Interviewer: The target is a cold-shock protein from Arcobacteraceae: MSNRYNGTVKWFNNEKGFGFIQLEDGTKDIFVHYREVNNTGYERVSLDENQKVSFLIGNNEKGDFAQDVEKI

The starting nanobody, numbered sequentially along its chain, is: ELQLVESGGGLVQAGGSLTVSCAASGSISGVDSMGWSRQAPGKERELVAEIFSDGGTYYADTVKGRFTISRDNAKNTLYLQMNSLKPEDTAMYYCAALFIYIEAGSDTEYWGQGTQVTVSG

Backbone model:
Amino acid sequence: MSNRYNGTVKWFNNEKGFGFIQLEDGTKDIFVHYREVNNTGYERVSLDENQKVSFLIGNNEKGDFAQDVEKI
Amino acid sequence: ELQLVESGGGLVQAGGSLTVSCAASGSISGVDSMGWSRQAPGKERELVAEIFSDGGTYYADTVKGRFTISRDNAKNTLYLQMNSLKPEDTAMYYCAALFIYIEAGSDTEYWGQGTQVTVSG
Repeated sequence: MSNRYNGTVKWFNNEKGFGFIQLEDGTKDIFVHYREVNNTGYERVSLDENQKVSFLIGNNEKGDFAQDVEKI
Repeated sequence: ELQLVESGGGLVQAGGSLTVSCAASGSISGVDSMGWSRQAPGKERELVAEIFSDGGTYYADTVKGRFTISRDNAKNTLYLQMNSLKPEDTAMYYCAALFIYIEAGSDTEYWGQGTQVTVSG
């Protein structure tokens, strides 16, 4: 069972389609791409600064990133 | 420094087809996304299509079903196949490549000079 995290969107660049979520505990920022936000289709979805979200955290060779991001 | 050069633009009749190409001066492996944007006179630039490192794609609603984006990493070239062209598709078409550096919290974006597509009729 994957752990879900809560956070708040620090910033999101709508033109480039990515940004960062600050973890609820304030310890780090997690990269988010629009494709991970409510990805029920192939629509481009954006996030707003200060939007509260829940998400999973994945990692790859580039670092940690948010997965399955939901607005809350 | 990556350079992008578009080609293949031109004059085409409504209902016609055209392929534009974007040649990169170096490797496009490791790029997070590449895409096509267009700008018509008096309008803001709009994203038309995007292809990601995993092969996933995005299309603007105005071109869905008519345009197809593809990439050939061996040739370092991005393509946009445009079918059922309309006068409203008339614009300068720009190729872009985006590199995202997650740990640095930064990105680098490269743009081409554009190729003109004009749809008459």

Designer: Every structure and outcome here is computed, and none is measured.

Interviewer: What does I100P/G105D do in the binder's CDR3?

Designer: Predicted affinity is lower. Binder I100 normally rests against target F18 and F31, with a backbone hydrogen bond to K62, while binder G105 grazes target F20. The variant has no reliable placement, so distortion of the loop by proline is only a guess.

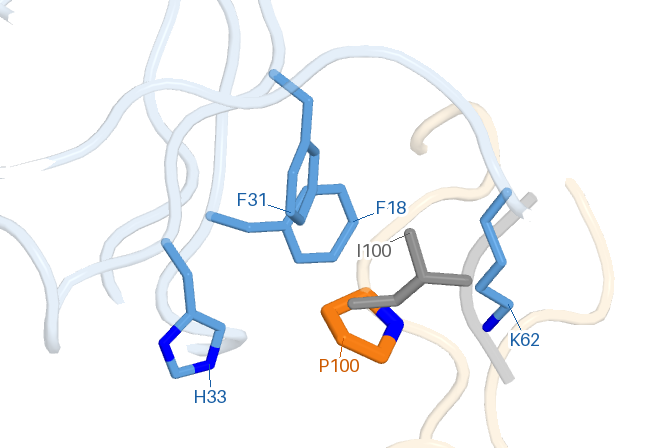
I100P overlaid on the earlier pose near target F18, F31 and K62, with the old side chain gray, the new one orange and target residues blue. Throughout, dashed lines are the polar contacts of just the one model drawn; the text goes by what most predictions agree on, which may be fewer bonds.

Interviewer: And F52D/G105K, in CDR2 and CDR3?

Designer: Predicted affinity is about unchanged, so the start remains the baseline. Binder position 52 trades packing against target H33, Y34 and R35 for a salt bridge to R35. The new lysine reaches target F20 and pairs with D29. Gains and losses may cancel.

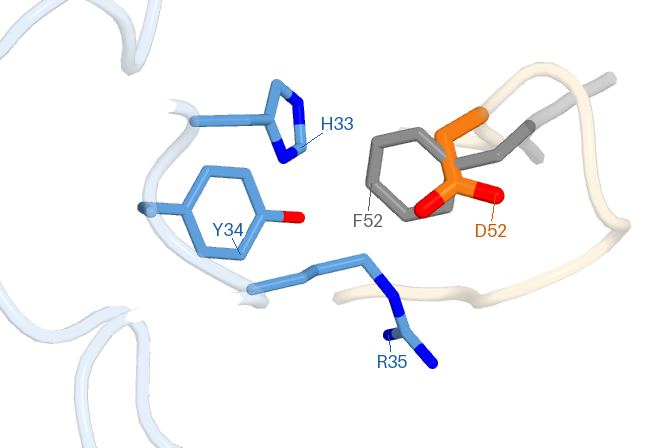
F52D beside target H33, Y34 and R35.

Interviewer: How about D32L/I100F?

Designer: The calculation disfavors it. The edits remove CDR1's salt bridge to target K62 and enlarge the side chain facing target F18 and F31. Either could hurt, and no dependable structure emerges to tell them apart.

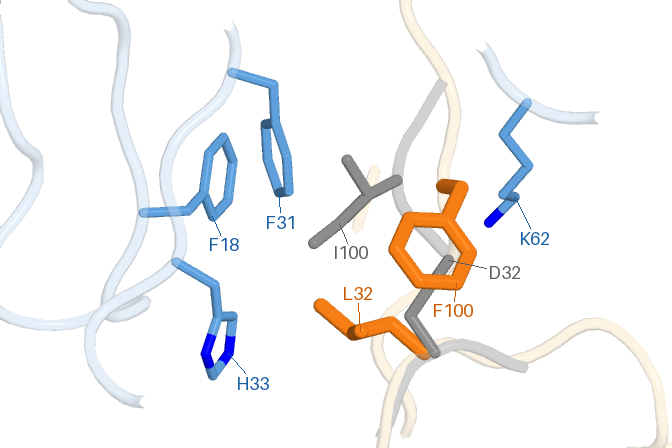
D32L/I100F overlaid on the earlier pose, with target F18, F31 and K62.

Interviewer: What happens with I102R/D107Y in CDR3?

Designer: Predicted binding stays about level. Arginine keeps the isoleucine's contacts with target F31 and K62, adding hydrogen bonds to N60 and the backbone of G63 and D64. Tyrosine retains packing on target K16 and F18 and adds W11, while the K16 salt bridge passes to binder E109. Binder I100 loses its backbone hydrogen bond, perhaps offsetting the gains. Neither edit is kept.

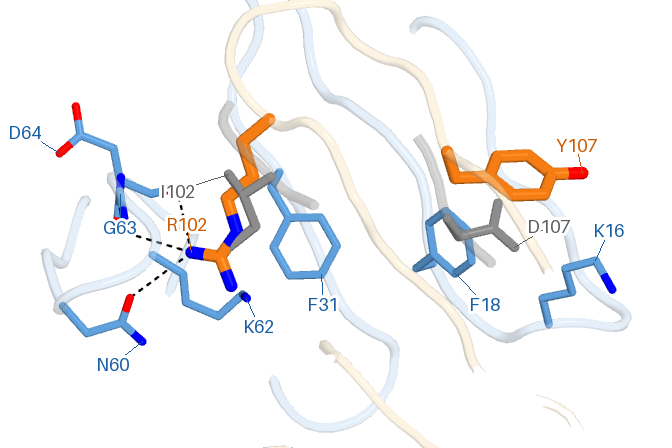
I102R/D107Y among target K16, F18, F31, N60 and K62.

Interviewer: And G30L/E50W, in CDR1 and CDR2?

Designer: That pair is predicted to weaken binding. Binder G30 has no stable contact, but E50 forms a salt bridge with target R44, which tryptophan cannot replace. That is a plausible cost, though the variant cannot be placed with confidence.

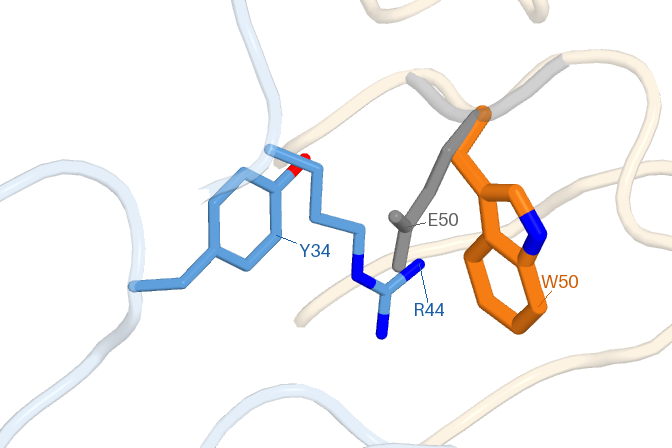
E50W overlaid on the earlier pose, near target Y34 and R44.

Interviewer: What about I100E/E103N?

Designer: It is disfavored. Binder E103 only skims target K62, G63 and D64, whereas the edit at 100 would put a charge against two target phenylalanines. Burying a carboxylate is generally costly, but there is no trustworthy structure to confirm that here.

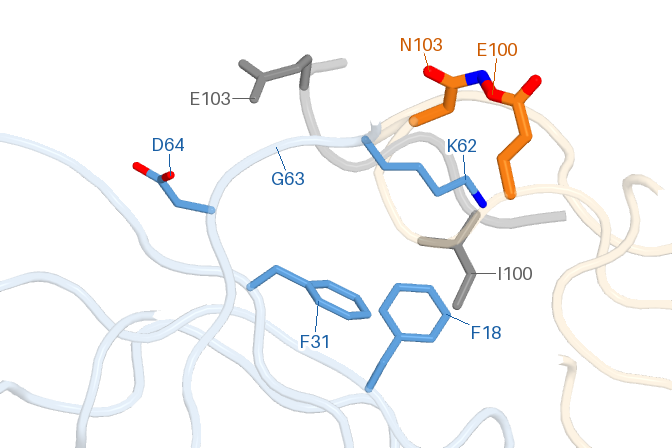
I100E/E103N overlaid on the earlier pose, with target F18, F31 and K62.

Interviewer: How does E103K/G105E fare?

Designer: Predicted affinity is much higher, and this becomes the baseline. Where glycine hardly reached the target, binder E105 lies against target F20 and D29 and forms a salt bridge with K10, despite D29's nearby negative charge. Binder position 103 stays peripheral, and L98 gains contact with target K16. The contacts point toward E105, although the edits are not tested separately.

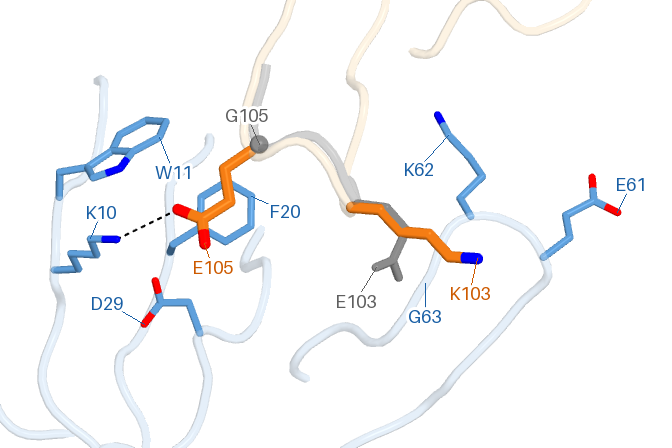
E103K/G105E with target K10, F20, D29, K62 and G63.

Interviewer: From there, what does V31M/E105Q do?

Designer: It is predicted to strengthen binding, and both edits carry forward. Glutamine gives up the salt bridge but hydrogen-bonds to target K10, W11 and D29, still resting on F20. An amide both donates and accepts hydrogen bonds, so it probably suits this mixed-charge patch while removing repulsion from D29. Binder position 31 has no steady contact before or after, though an indirect effect is possible.

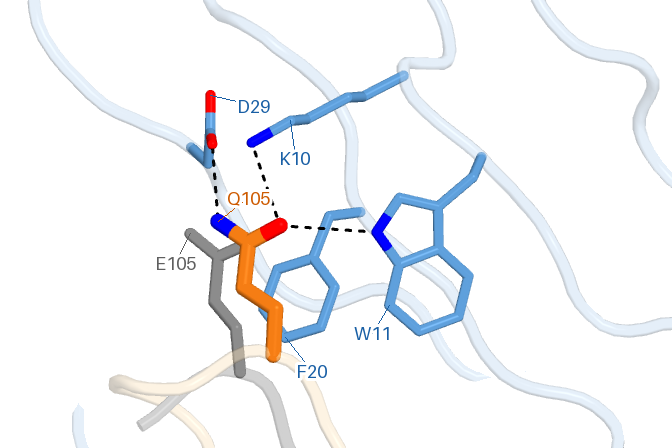
E105Q beside target K10, W11, F20 and D29.

Interviewer: And Q105F/D107Y?

Designer: The calculation strongly disfavors it. These edits remove the glutamine's hydrogen bonds and the aspartate's salt bridge to target K16, and no reliable complex results. D107Y was tolerated alongside I102R, which casts suspicion on Q105F, but that was a different background.

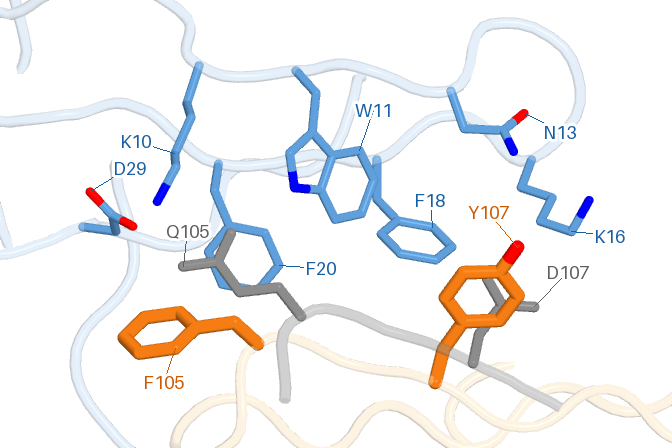
Q105F/D107Y with target K10, W11, K16, F18, F20 and D29.

Interviewer: What comes of F52E/D54P in CDR2?

Designer: Predicted affinity is lower. Proline loses the salt bridge to target R35. The new glutamate supplies one instead and hydrogen-bonds to target H33, but lacks the phenylalanine's packing against Y34. A single acid seems a poor substitute for a ring and an acid together.

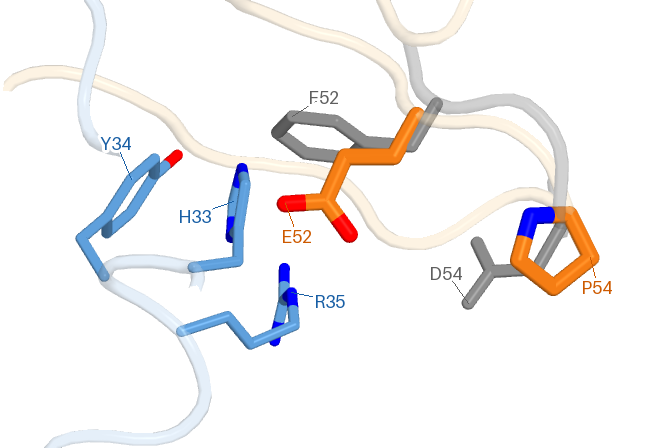
F52E/D54P beside target H33, Y34 and R35.

Interviewer: And the same glutamate in E50M/F52E?

Designer: This is also predicted to weaken binding. In the baseline, binder E50 hydrogen-bonds to target Y34, whereas methionine merely brushes target E15 and R44. Binder E52 hydrogen-bonds to target H33 and Y34 but loses the ring's packing on Y34 and R35. The new polar contacts apparently do not cover the losses.

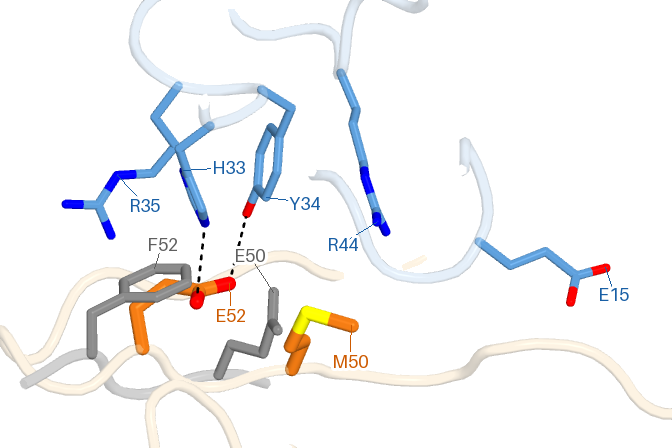
E50M/F52E with target E15, H33, Y34, R35 and R44.

Interviewer: What about Y58L/I100L?

Designer: Predicted affinity is far lower. Binder L58 sits against target Y34, which the tyrosine only grazed, while binder F52 loses its contact there. Leucine at 100 keeps the packing on target F18 and F31 and the backbone bond to K62. These contacts do not explain so large a drop.

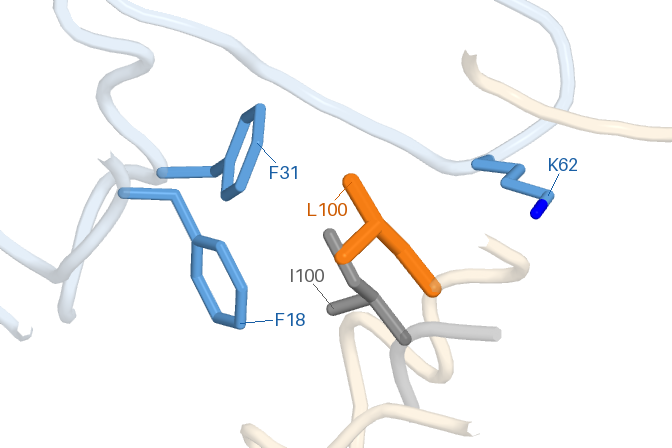
I100L beside target F18, F31 and K62.

Interviewer: How does L98I/E109D in CDR3 turn out?

Designer: It is heavily disfavored. Binder L98 leans on target F18, but isoleucine loses that contact and scarcely reaches K16. At binder position 109, a glancing contact with target K16 becomes a salt bridge. I infer that covering F18 matters more than another charge pair.

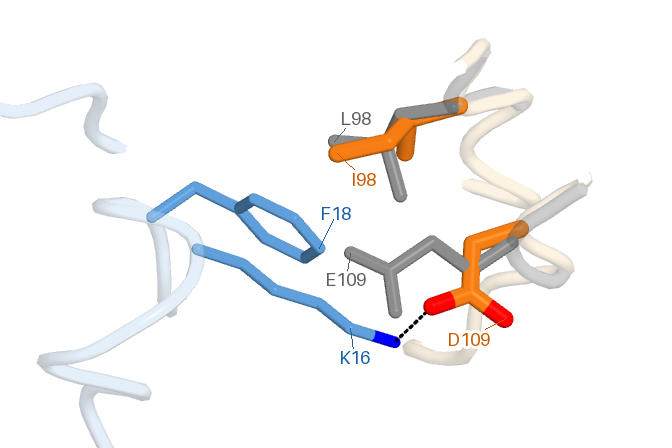
L98I/E109D beside target K16 and F18.

Interviewer: And I100T/I102L?

Designer: That is predicted to weaken binding greatly. Between them, the baseline's two isoleucines cover target F18, F20, F31 and K62. Threonine is smaller and more polar, and leucine branches differently, so the fit may suffer. The variant's placement is too uncertain to say how.

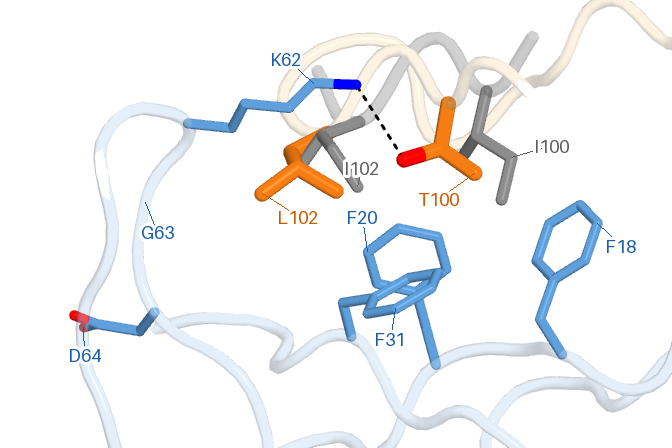
I100T/I102L with target F18, F20, F31 and K62.

Interviewer: What does D32P/D107S do?

Designer: Predicted affinity is much lower. The salt bridges these aspartates make to target K62 and K16 both disappear. Proline makes no lasting contact, while serine hydrogen-bonds to target K16 and stays against F18. Binder I100 also loses its backbone bond to target K62. A looser hold on both lysines is a likely cause.

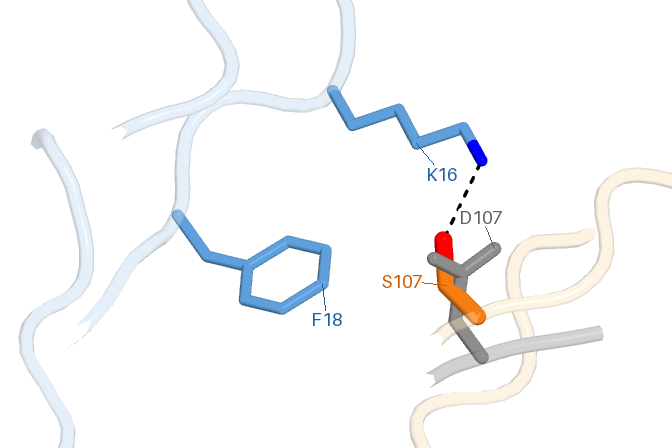
D107S beside target K16 and F18.

Interviewer: How about G56L/I100L?

Designer: The calculation disfavors it by a wide margin. In CDR2, binder L56 packs against target R35, which glycine only skimmed, and binder L100 again keeps the isoleucine's contacts, so nothing obvious accounts for the result. Both designs containing I100L fall sharply, suggesting that side-chain shape matters there, though neither isolates it.

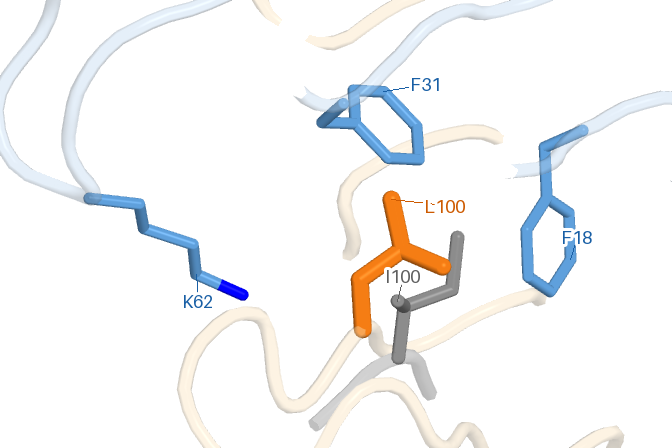
I100L with target F18, F31 and K62.

Interviewer: And S33T/K103A?

Designer: It is favored by the calculation and becomes the baseline. In CDR1, threonine lightly touches target H33, where serine had no steady contact. Binder position 103 has none as either lysine or alanine. Elsewhere, binder L47 regains packing on target R44, and binder L98 on target K16. A subtle settling of the interface is possible, but the cause is unclear.

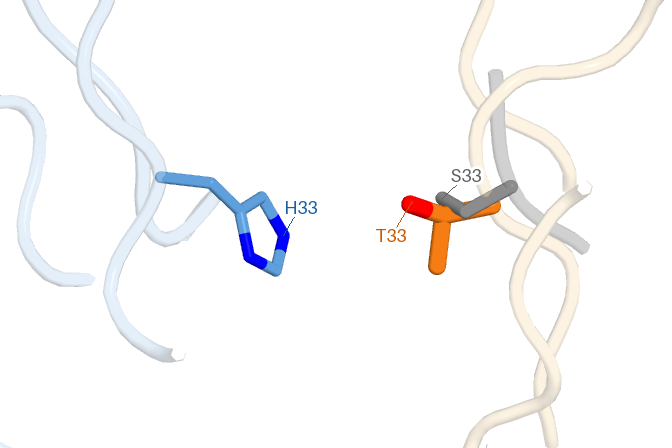
S33T beside target H33.

Interviewer: Which design is best overall?

Designer: That one, which carries V31M/S33T/E103A/G105Q relative to the start. Its predicted affinity is far higher than the starting nanobody's, and its interface is modelled with confidence. The sequence is: ELQLVESGGGLVQAGGSLTVSCAASGSISGMDTMGWSRQAPGKERELVAEIFSDGGTYYADTVKGRFTISRDNAKNTLYLQMNSLKPEDTAMYYCAALFIYIAAQSDTEYWGQGTQVTVSG

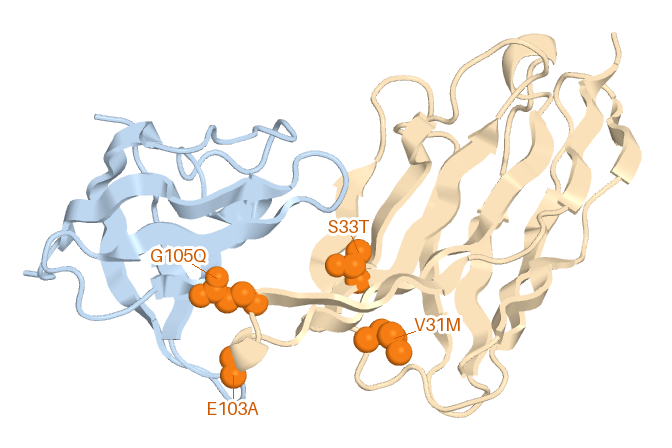
The whole final complex, with the target pale blue, the binder pale orange and side chains that differ from the start as orange spheres.

Interviewer: What does this target want from a binder?

Designer: The predictions favor closely fitted aliphatic side chains over the target's aromatic patch, with binder L98, I100 and I102 covering target F18 and F31. At binder position 105 they favor glutamine, a neutral polar residue that reaches target K10, W11 and D29 while lying on F20.

Around that core, they favor acids facing the target's basic residues: binder D32 with target K62, D107 with K16, D54 with R35, and E50 with R44. Binder F52 supplies a ring against target H33, Y34 and R35, while binder Y58 and the framework's L47 rest on target R44.

Because the edits come in pairs, lessons about single positions remain inferences. Still, the predictions argue against replacing binder I100, changing the branching at 98, putting aromatic rings at both 105 and 107, or removing the surrounding acids without compensation. Extra contacts alone do not ensure higher predicted affinity, and even swaps between leucine and isoleucine deserve caution on this surface.